The target is ferredoxin: MADLSLKWKQNMHGKMFVDQSCIACDACVLAAPDNFKMDEDEGHAFVSKQPASAEEEAACKEAMDGCPVEAIGDFGEQEEA

The starting antibody Fv, numbered sequentially along each chain, is: VH: EVQLVQSGPELKKPGASVKVSCKASGYNSTIRAINWVRQAPGQGLEWMGWIIAAPNEPTYADDFKGRFVFSLDTSVSTAYLQISSLKAEDTAVYYCERDYGPSNWGQGTLVTVSS VL: DIQVTQSPSSLSASVGDRVTITCITSTDSNYNLNWYQQKPGKVPKLLISGVRRLKPGVPSRFSGSGSGTDFTLTISSLQPEDVATYYCLQLSKGSATFGQGTKVEIK

Computed backbone of the complex, before any changes:
Amino acid sequence: MADLSLKWKQNMHGKMFVDQSCIACDACVLAAPDNFKMDEDEGHAFVSKQPASAEEEAACKEAMDGCPVEAIGDFGEQEEA
Amino acid sequence: EVQLVQSGPELKKPGASVKVSCKASGYNSTIRAINWVRQAPGQGLEWMGWIIAAPNEPTYADDFKGRFVFSLDTSVSTAYLQISSLKAEDTAVYYCERDYGPSNWGQGTLVTVSS
Amino acid sequence: DIQVTQSPSSLSASVGDRVTITCITSTDSNYNLNWYQQKPGKVPKLLISGVRRLKPGVPSRFSGSGSGTDFTLTISSLQPEDVATYYCLQLSKGSATFGQGTKVEIK
């Protein structure tokens, strides 16, 4: 499960976030290209746009479900426990 | 510019143990994840597992659960592979690998197990 | 158990030929498929991640395609320096599996 305390600062503020366990596999960028980008220099994905339609919400869920290290969460607006 | 430098070749007898090191150096050498990959002589690549620094937990492929232990010392940017109760079929080159940032493979460590 | 099958296991082609290598997975890869090149006596090198994204410095004659369980690495015009063994790797939650490799040689 993604760790909110380890989210990358580059993430657009909102519910979707990428944490520091990301291994730069590109799966999320291909699943949800409107919502995720790869930082090539630092070697991790980040949320470039929060989902703004039902289609984007489904793509972001596919990206989250397909992450091999579970680095993507959808609770980015919660306070850390 | 990032390099993964592995410890040198090892010659061991069956039943012994070995510890292979994999040190990251150079610009942006922070370890977030390391894969371990085995290649027996004349054979293909075999994924052994990975270790992820946060939450600092190893994951092992099914065939590597037991005698194989991954560890990570982030203070010296070094990952370790320990193999106990060595068998002849453990003879292989062992690679550490980092797929994030500039992709990088260690040079490999030949472990030879013979009586 | 995740199974990854490459075909062919070896091939021989002429310089300039189009070469295709296939990778069939037992489960949907969900975009988690990489291609690696290992030249004789060298360490492996990542060519393609995410099914189709060419890594920096990889010649444009290499391309990746496919979806679901069927994936292809294509070399549009084989060059002498492309002699190598090629591997696909499927990543999934908590695991990864290499195909058995495809050895490419020049006639």

All structures and changes in binding described here are computed predictions, not measurements.

Carrying P to K at VH position 55 and N to A at VL position 32, the binder is predicted to bind far better than the starting design. VH P55 has no stable contact, whereas the lysine rests against target S21 and hydrogen-bonds to the backbone of V69 and E70. The VL alanine gives up the asparagine's hydrogen bond to target G66 and only grazes A27 and P68. VH A54 also gains contact with target S21, and VL L91 with target I23. The lysine's reach plausibly helps, though neither edit is tested alone. Both enter the baseline.

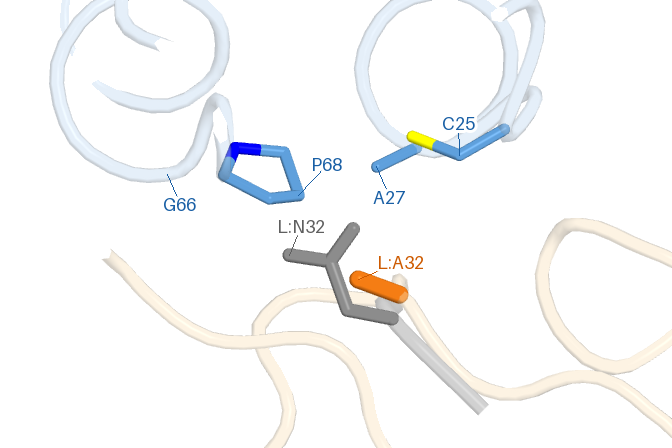
N to A at VL position 32, with the old side chain gray, the new one orange, and target C25, A27, G66 and P68 blue. Here and below, any dashes link polar atoms that lie close in one sampled model; the description keeps to bonds found in a majority of the models.

Binding by the variant with S to W at VL position 49 and R to Y at VL position 53 is predicted to trail the baseline by a wide margin. The serine hydrogen-bonds to target D26, and the arginine forms salt bridges with D26 and E40. The aromatic replacements merely brush these acids, and VL G50 loses its backbone hydrogen bond to target C25. Bulky neutral rings seem poor partners for this acidic patch. The baseline stays.

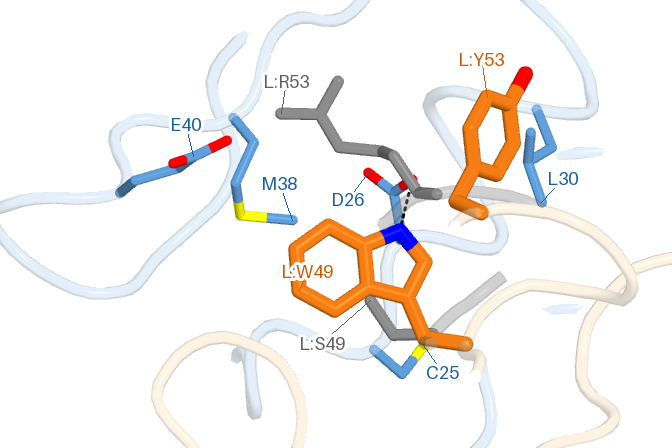
S to W at VL position 49 and R to Y at VL position 53, near target D26 and E40.

Once Y to R at VH position 100 and S to H at VL position 49 are in place, the modelled binder holds the target more loosely than the baseline does. The tyrosine lies against target G43, while the arginine only skims A24. The histidine still meets target D26 but lacks the serine's hydrogen bond, and VL G50 loses its bond to target C25. Either edit could be responsible, and neither is kept.

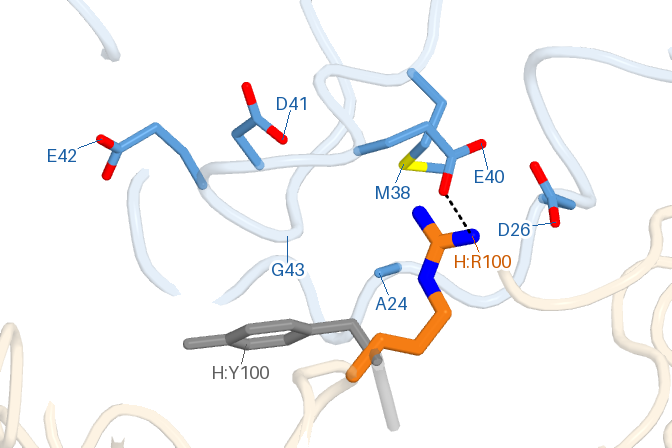
Y to R at VH position 100, with target A24, D26, E40 and G43.

Should W to V at VH position 50 and K to W at VH position 55 be adopted, the target is expected to be held more weakly than by the baseline. Valine loses the contact that VH W50 makes with target V69. The new tryptophan reaches V69, but without the lysine's backbone hydrogen bonds or its contact with target S21. That packing apparently cannot repay the combined losses, so both edits are dropped.

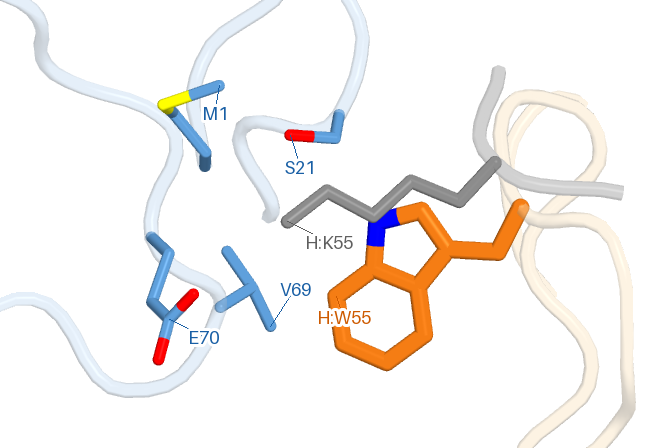
K to W at VH position 55, with target S21, V69 and E70.

The prediction for A to D at VL position 32 with S to T at VL position 92 is much weaker binding than the baseline's. Both positions touch the target only lightly, before and after. The losses lie elsewhere: VL G50 loses its bond to target C25, while VL R53 loses packing and VL K55 a salt bridge at target D26. An added carboxylate may be unwelcome near this acidic stretch, though the threonine's share is unknown. The baseline stands.

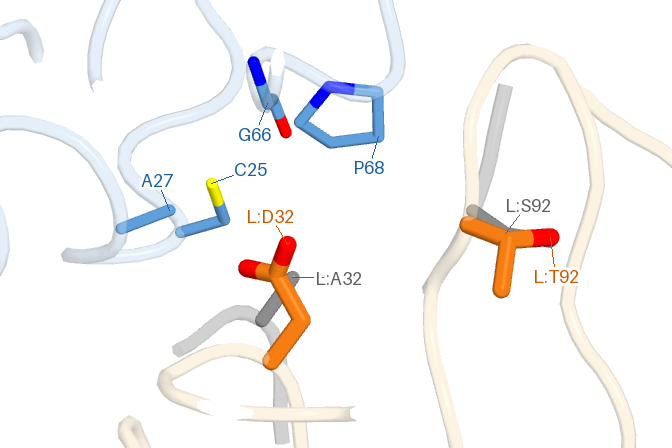
A to D at VL position 32 and S to T at VL position 92, near target C25, A27, G66 and P68.

Carrying K to A at VH position 55 and S to E at VL position 92, the binder is predicted to bind worse than the baseline. Alanine makes none of the lysine's contacts with target S21, V69 and E70, and VH A54 also leaves S21. The glutamate, like the serine, only grazes target P68. The contacts point to the missing lysine without isolating it, and neither edit goes forward.

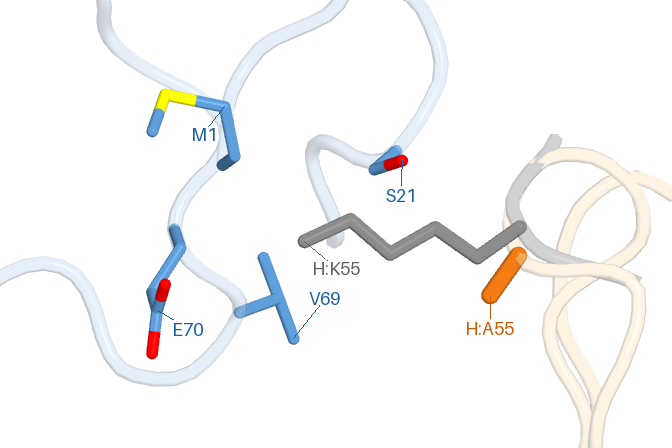
K to A at VH position 55, with target S21, V69 and E70.

Binding by the variant with N to S at VL position 30 and G to E at VL position 50 is computed to fall far short of the baseline. Serine loses the asparagine's contact with target G66. Glutamate presses against target C25, D26 and L30, losing the glycine's backbone bond to C25 and bringing negative charge close to D26. VL S49 loses its hydrogen bond to that acid, and VH K55 shifts toward target M1, L6 and D19. Crowding and repulsion are likely contributors. The pair is discarded.

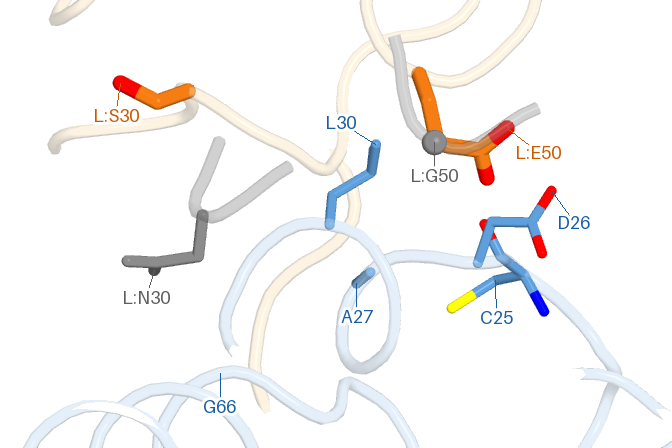
N to S at VL position 30 and G to E at VL position 50, near target C25, D26, L30 and G66.

Once D to F at VH position 99 and R to F at VL position 52 are made, the binder is predicted to bind about as well as the baseline. The VH phenylalanine settles against target I23, which the aspartate hardly reaches, and the VL phenylalanine preserves the arginine's contact with target L30. Losses elsewhere may offset any gain, including VH Y100's contact with target G43 and VL K55's salt bridge to target D26. The baseline is unchanged.

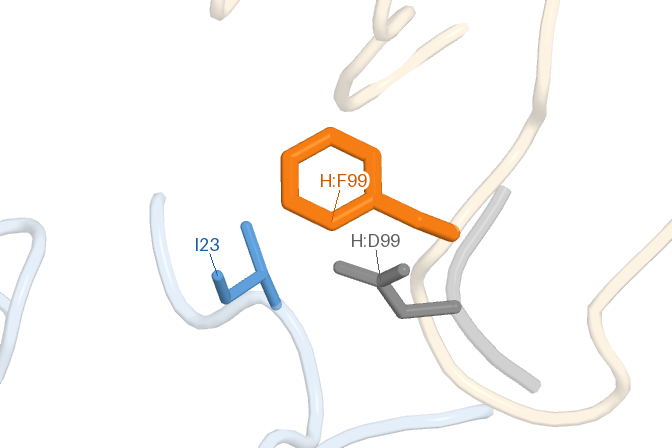
D to F at VH position 99, beside target I23.

Should A to M at VH position 33 and S to Y at VL position 49 be adopted, the predicted hold on the target is weaker than the baseline's. Methionine makes fuller contact with target I23 than alanine does. Tyrosine lies against target C25 and D26 but forfeits the serine's hydrogen bond, while VL K55 loses its bridge to target D26 and VL L91 leaves target I23. The added packing seems not to cover these losses, and both edits are set aside.

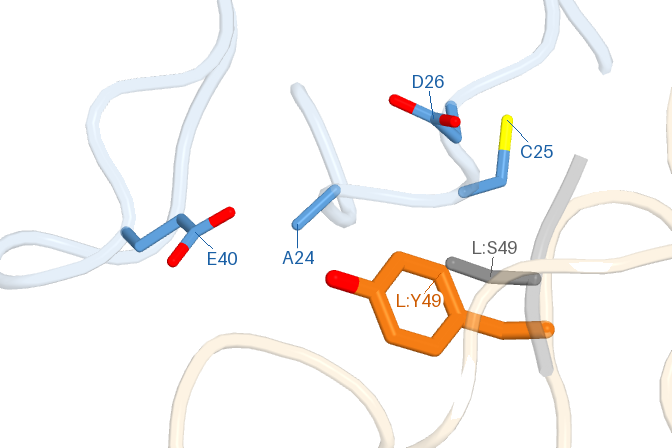
S to Y at VL position 49, with target A24, C25, D26 and E40.

The expectation is that K to V at VH position 55 with R to W at VL position 52 weakens binding relative to the baseline. Valine only brushes target S21, and its side chain cannot donate the lysine's hydrogen bonds to V69 and E70. Tryptophan retains the arginine's contact with target L30, which makes the lost lysine the likelier cause. Neither edit is retained.

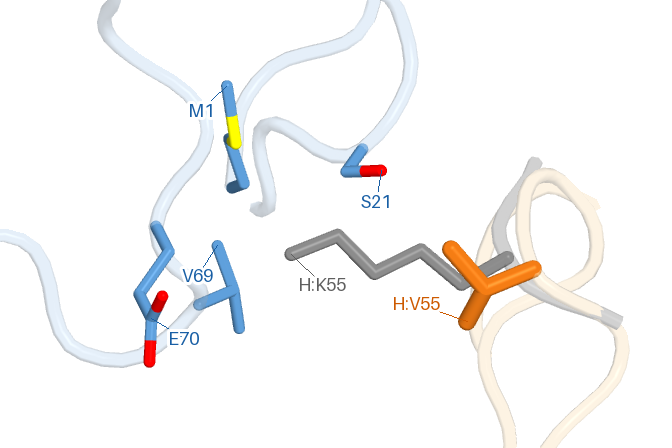
K to V at VH position 55, with target S21, V69 and E70.

Carrying Y to V at VL position 31 and K to H at VL position 55, the binder is modelled as binding worse than the baseline. The tyrosine covers target helix residues A27, L30 and A31; valine keeps A27 but otherwise meets G66 and P68. Histidine, shorter than lysine and mostly neutral, loses the salt bridges to target D26 and E40. VL L91 also leaves target I23 and P68. Helix coverage and charge pairing may both matter. The baseline remains.

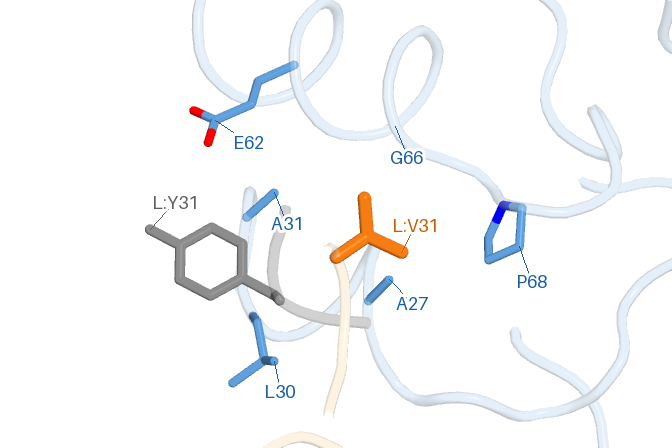
Y to V at VL position 31, with target A27, L30, A31, G66 and P68.

Binding by the variant with R to G at VL position 53 and K to N at VL position 93 is predicted to lag behind the baseline. Glycine has no side chain to replace the arginine's salt bridges with target D26 and E40. Asparagine loses the lysine's contact with target E70 and only skims P68. Each edit removes positive charge beside a target acid, which may explain the result. Neither is kept.

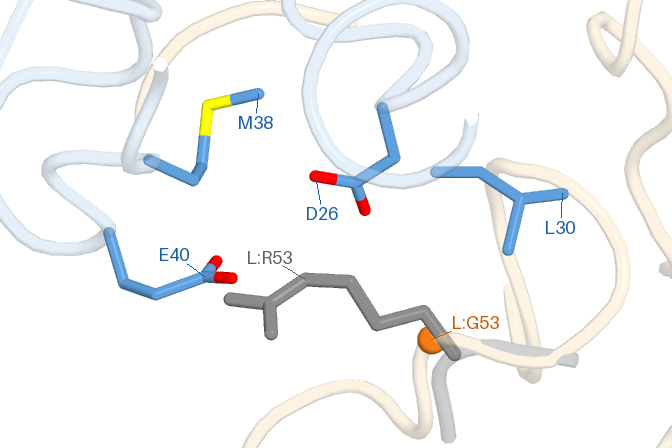
R to G at VL position 53, with target D26, L30, M38 and E40.

Once D to V at VH position 99 and R to I at VL position 52 are introduced, the binder is predicted to bind more tightly than the baseline. Valine turns the aspartate's glancing touch on target I23 into nonpolar packing, and isoleucine takes over the arginine's contact with target L30. VH K55 loses its bond to target E70, and VL L91 leaves target I23. Compact branched side chains may fit I23 and L30 better than the phenylalanines tried earlier, although those reach the same residues and the contacts do not settle the difference. Both edits join the baseline.

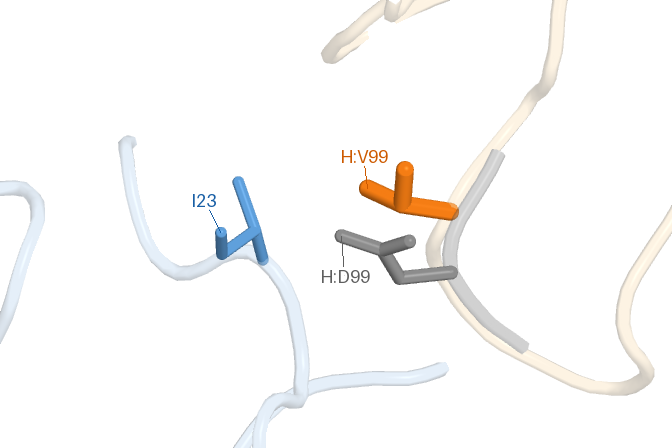
D to V at VH position 99, beside target I23.

Should G to T at VL position 50 and R to K at VL position 53 be adopted, the target is expected to be held far more weakly than by the new baseline. Lysine keeps the arginine's salt bridges to target D26 and E40 but not its contact with L30. Threonine still hydrogen-bonds to the target C25 backbone, yet adds bulk against C25, D26 and L30. Target D26 loses its bonds to VL S49 and VL K55, and target V69 its bond to VH K55. Together with the glutamate trial, this suggests little room at VL position 50. The baseline holds.

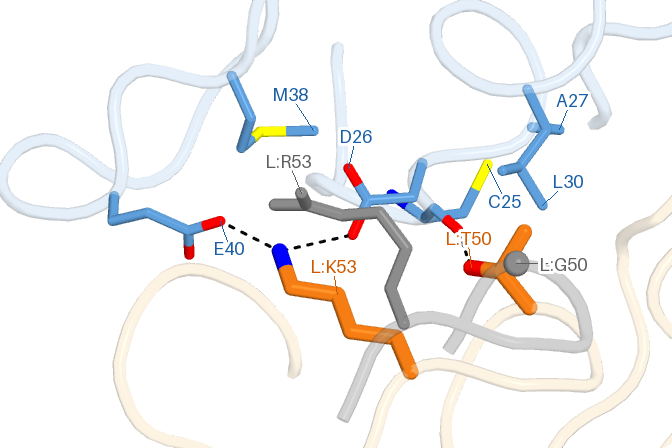
G to T at VL position 50 and R to K at VL position 53, near target C25, D26, L30 and E40.

The forecast for R to T at VH position 32 with S to N at VL position 92 is weaker binding than the baseline's. The arginine lies against target W8 and hydrogen-bonds to the backbone of C22, E42 and G43, whereas threonine makes no lasting contact. VH A54 and K55 also leave target S21. The VL asparagine grazes target P68 just as the serine does, so losing the arginine probably matters more. Both edits are left out.

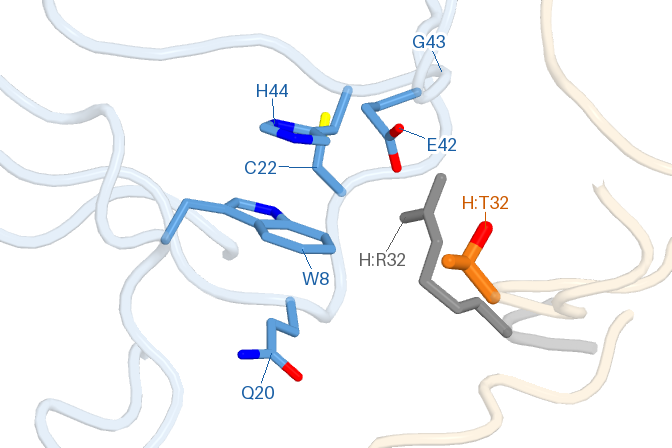
R to T at VH position 32, with target W8, C22, E42 and G43.

The best design carries P to K at VH position 55, D to V at VH position 99, N to A at VL position 32 and R to I at VL position 52. It is predicted to bind far better than the start, and its interface is modelled with confidence.

Its sequence is: VH: EVQLVQSGPELKKPGASVKVSCKASGYNSTIRAINWVRQAPGQGLEWMGWIIAAKNEPTYADDFKGRFVFSLDTSVSTAYLQISSLKAEDTAVYYCERVYGPSNWGQGTLVTVSS VL: DIQVTQSPSSLSASVGDRVTITCITSTDSNYALNWYQQKPGKVPKLLISGVIRLKPGVPSRFSGSGSGTDFTLTISSLQPEDVATYYCLQLSKGSATFGQGTKVEIK

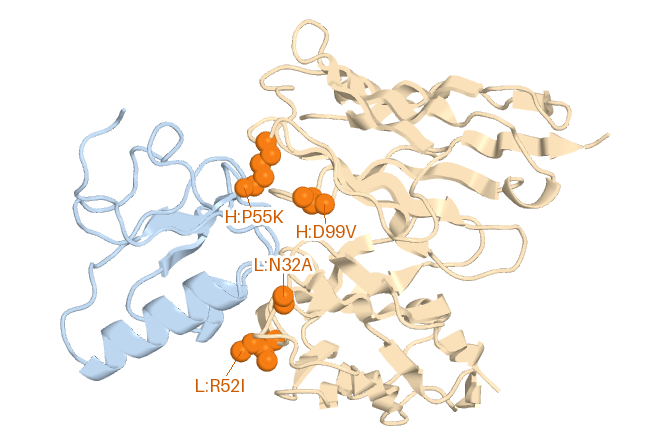
The whole final complex, with the target pale blue, the binder pale orange and side chains that differ from the start as orange spheres.

The predictions favor positive charge at VL R53 and K55, facing target D26 and E40, with small residues nearby: VL S49 to hydrogen-bond to target D26 and VL G50 to meet the target C25 backbone. They also favor long hydrogen-bond donors that reach the backbone of target loops, with VH R32 at C22, E42 and G43, and VH K55 at V69.

For packing, they favor branched aliphatic residues at VH 99 and VL 52, against target I23 and L30, and aromatic rings at VL Y31 on the target's A27 to A31 helix and VH W50 on target V69. A small VL A32 and a lysine at VL 93, beside target E70, complete the preferred set.

The predictions argue against bulk at VL 49 or 50, acids at VL 32 or 50, and removing the basic residues at VH 32 and 55 or VL 53 and 55. Because every trial pairs its edits, each single-position preference remains an inference.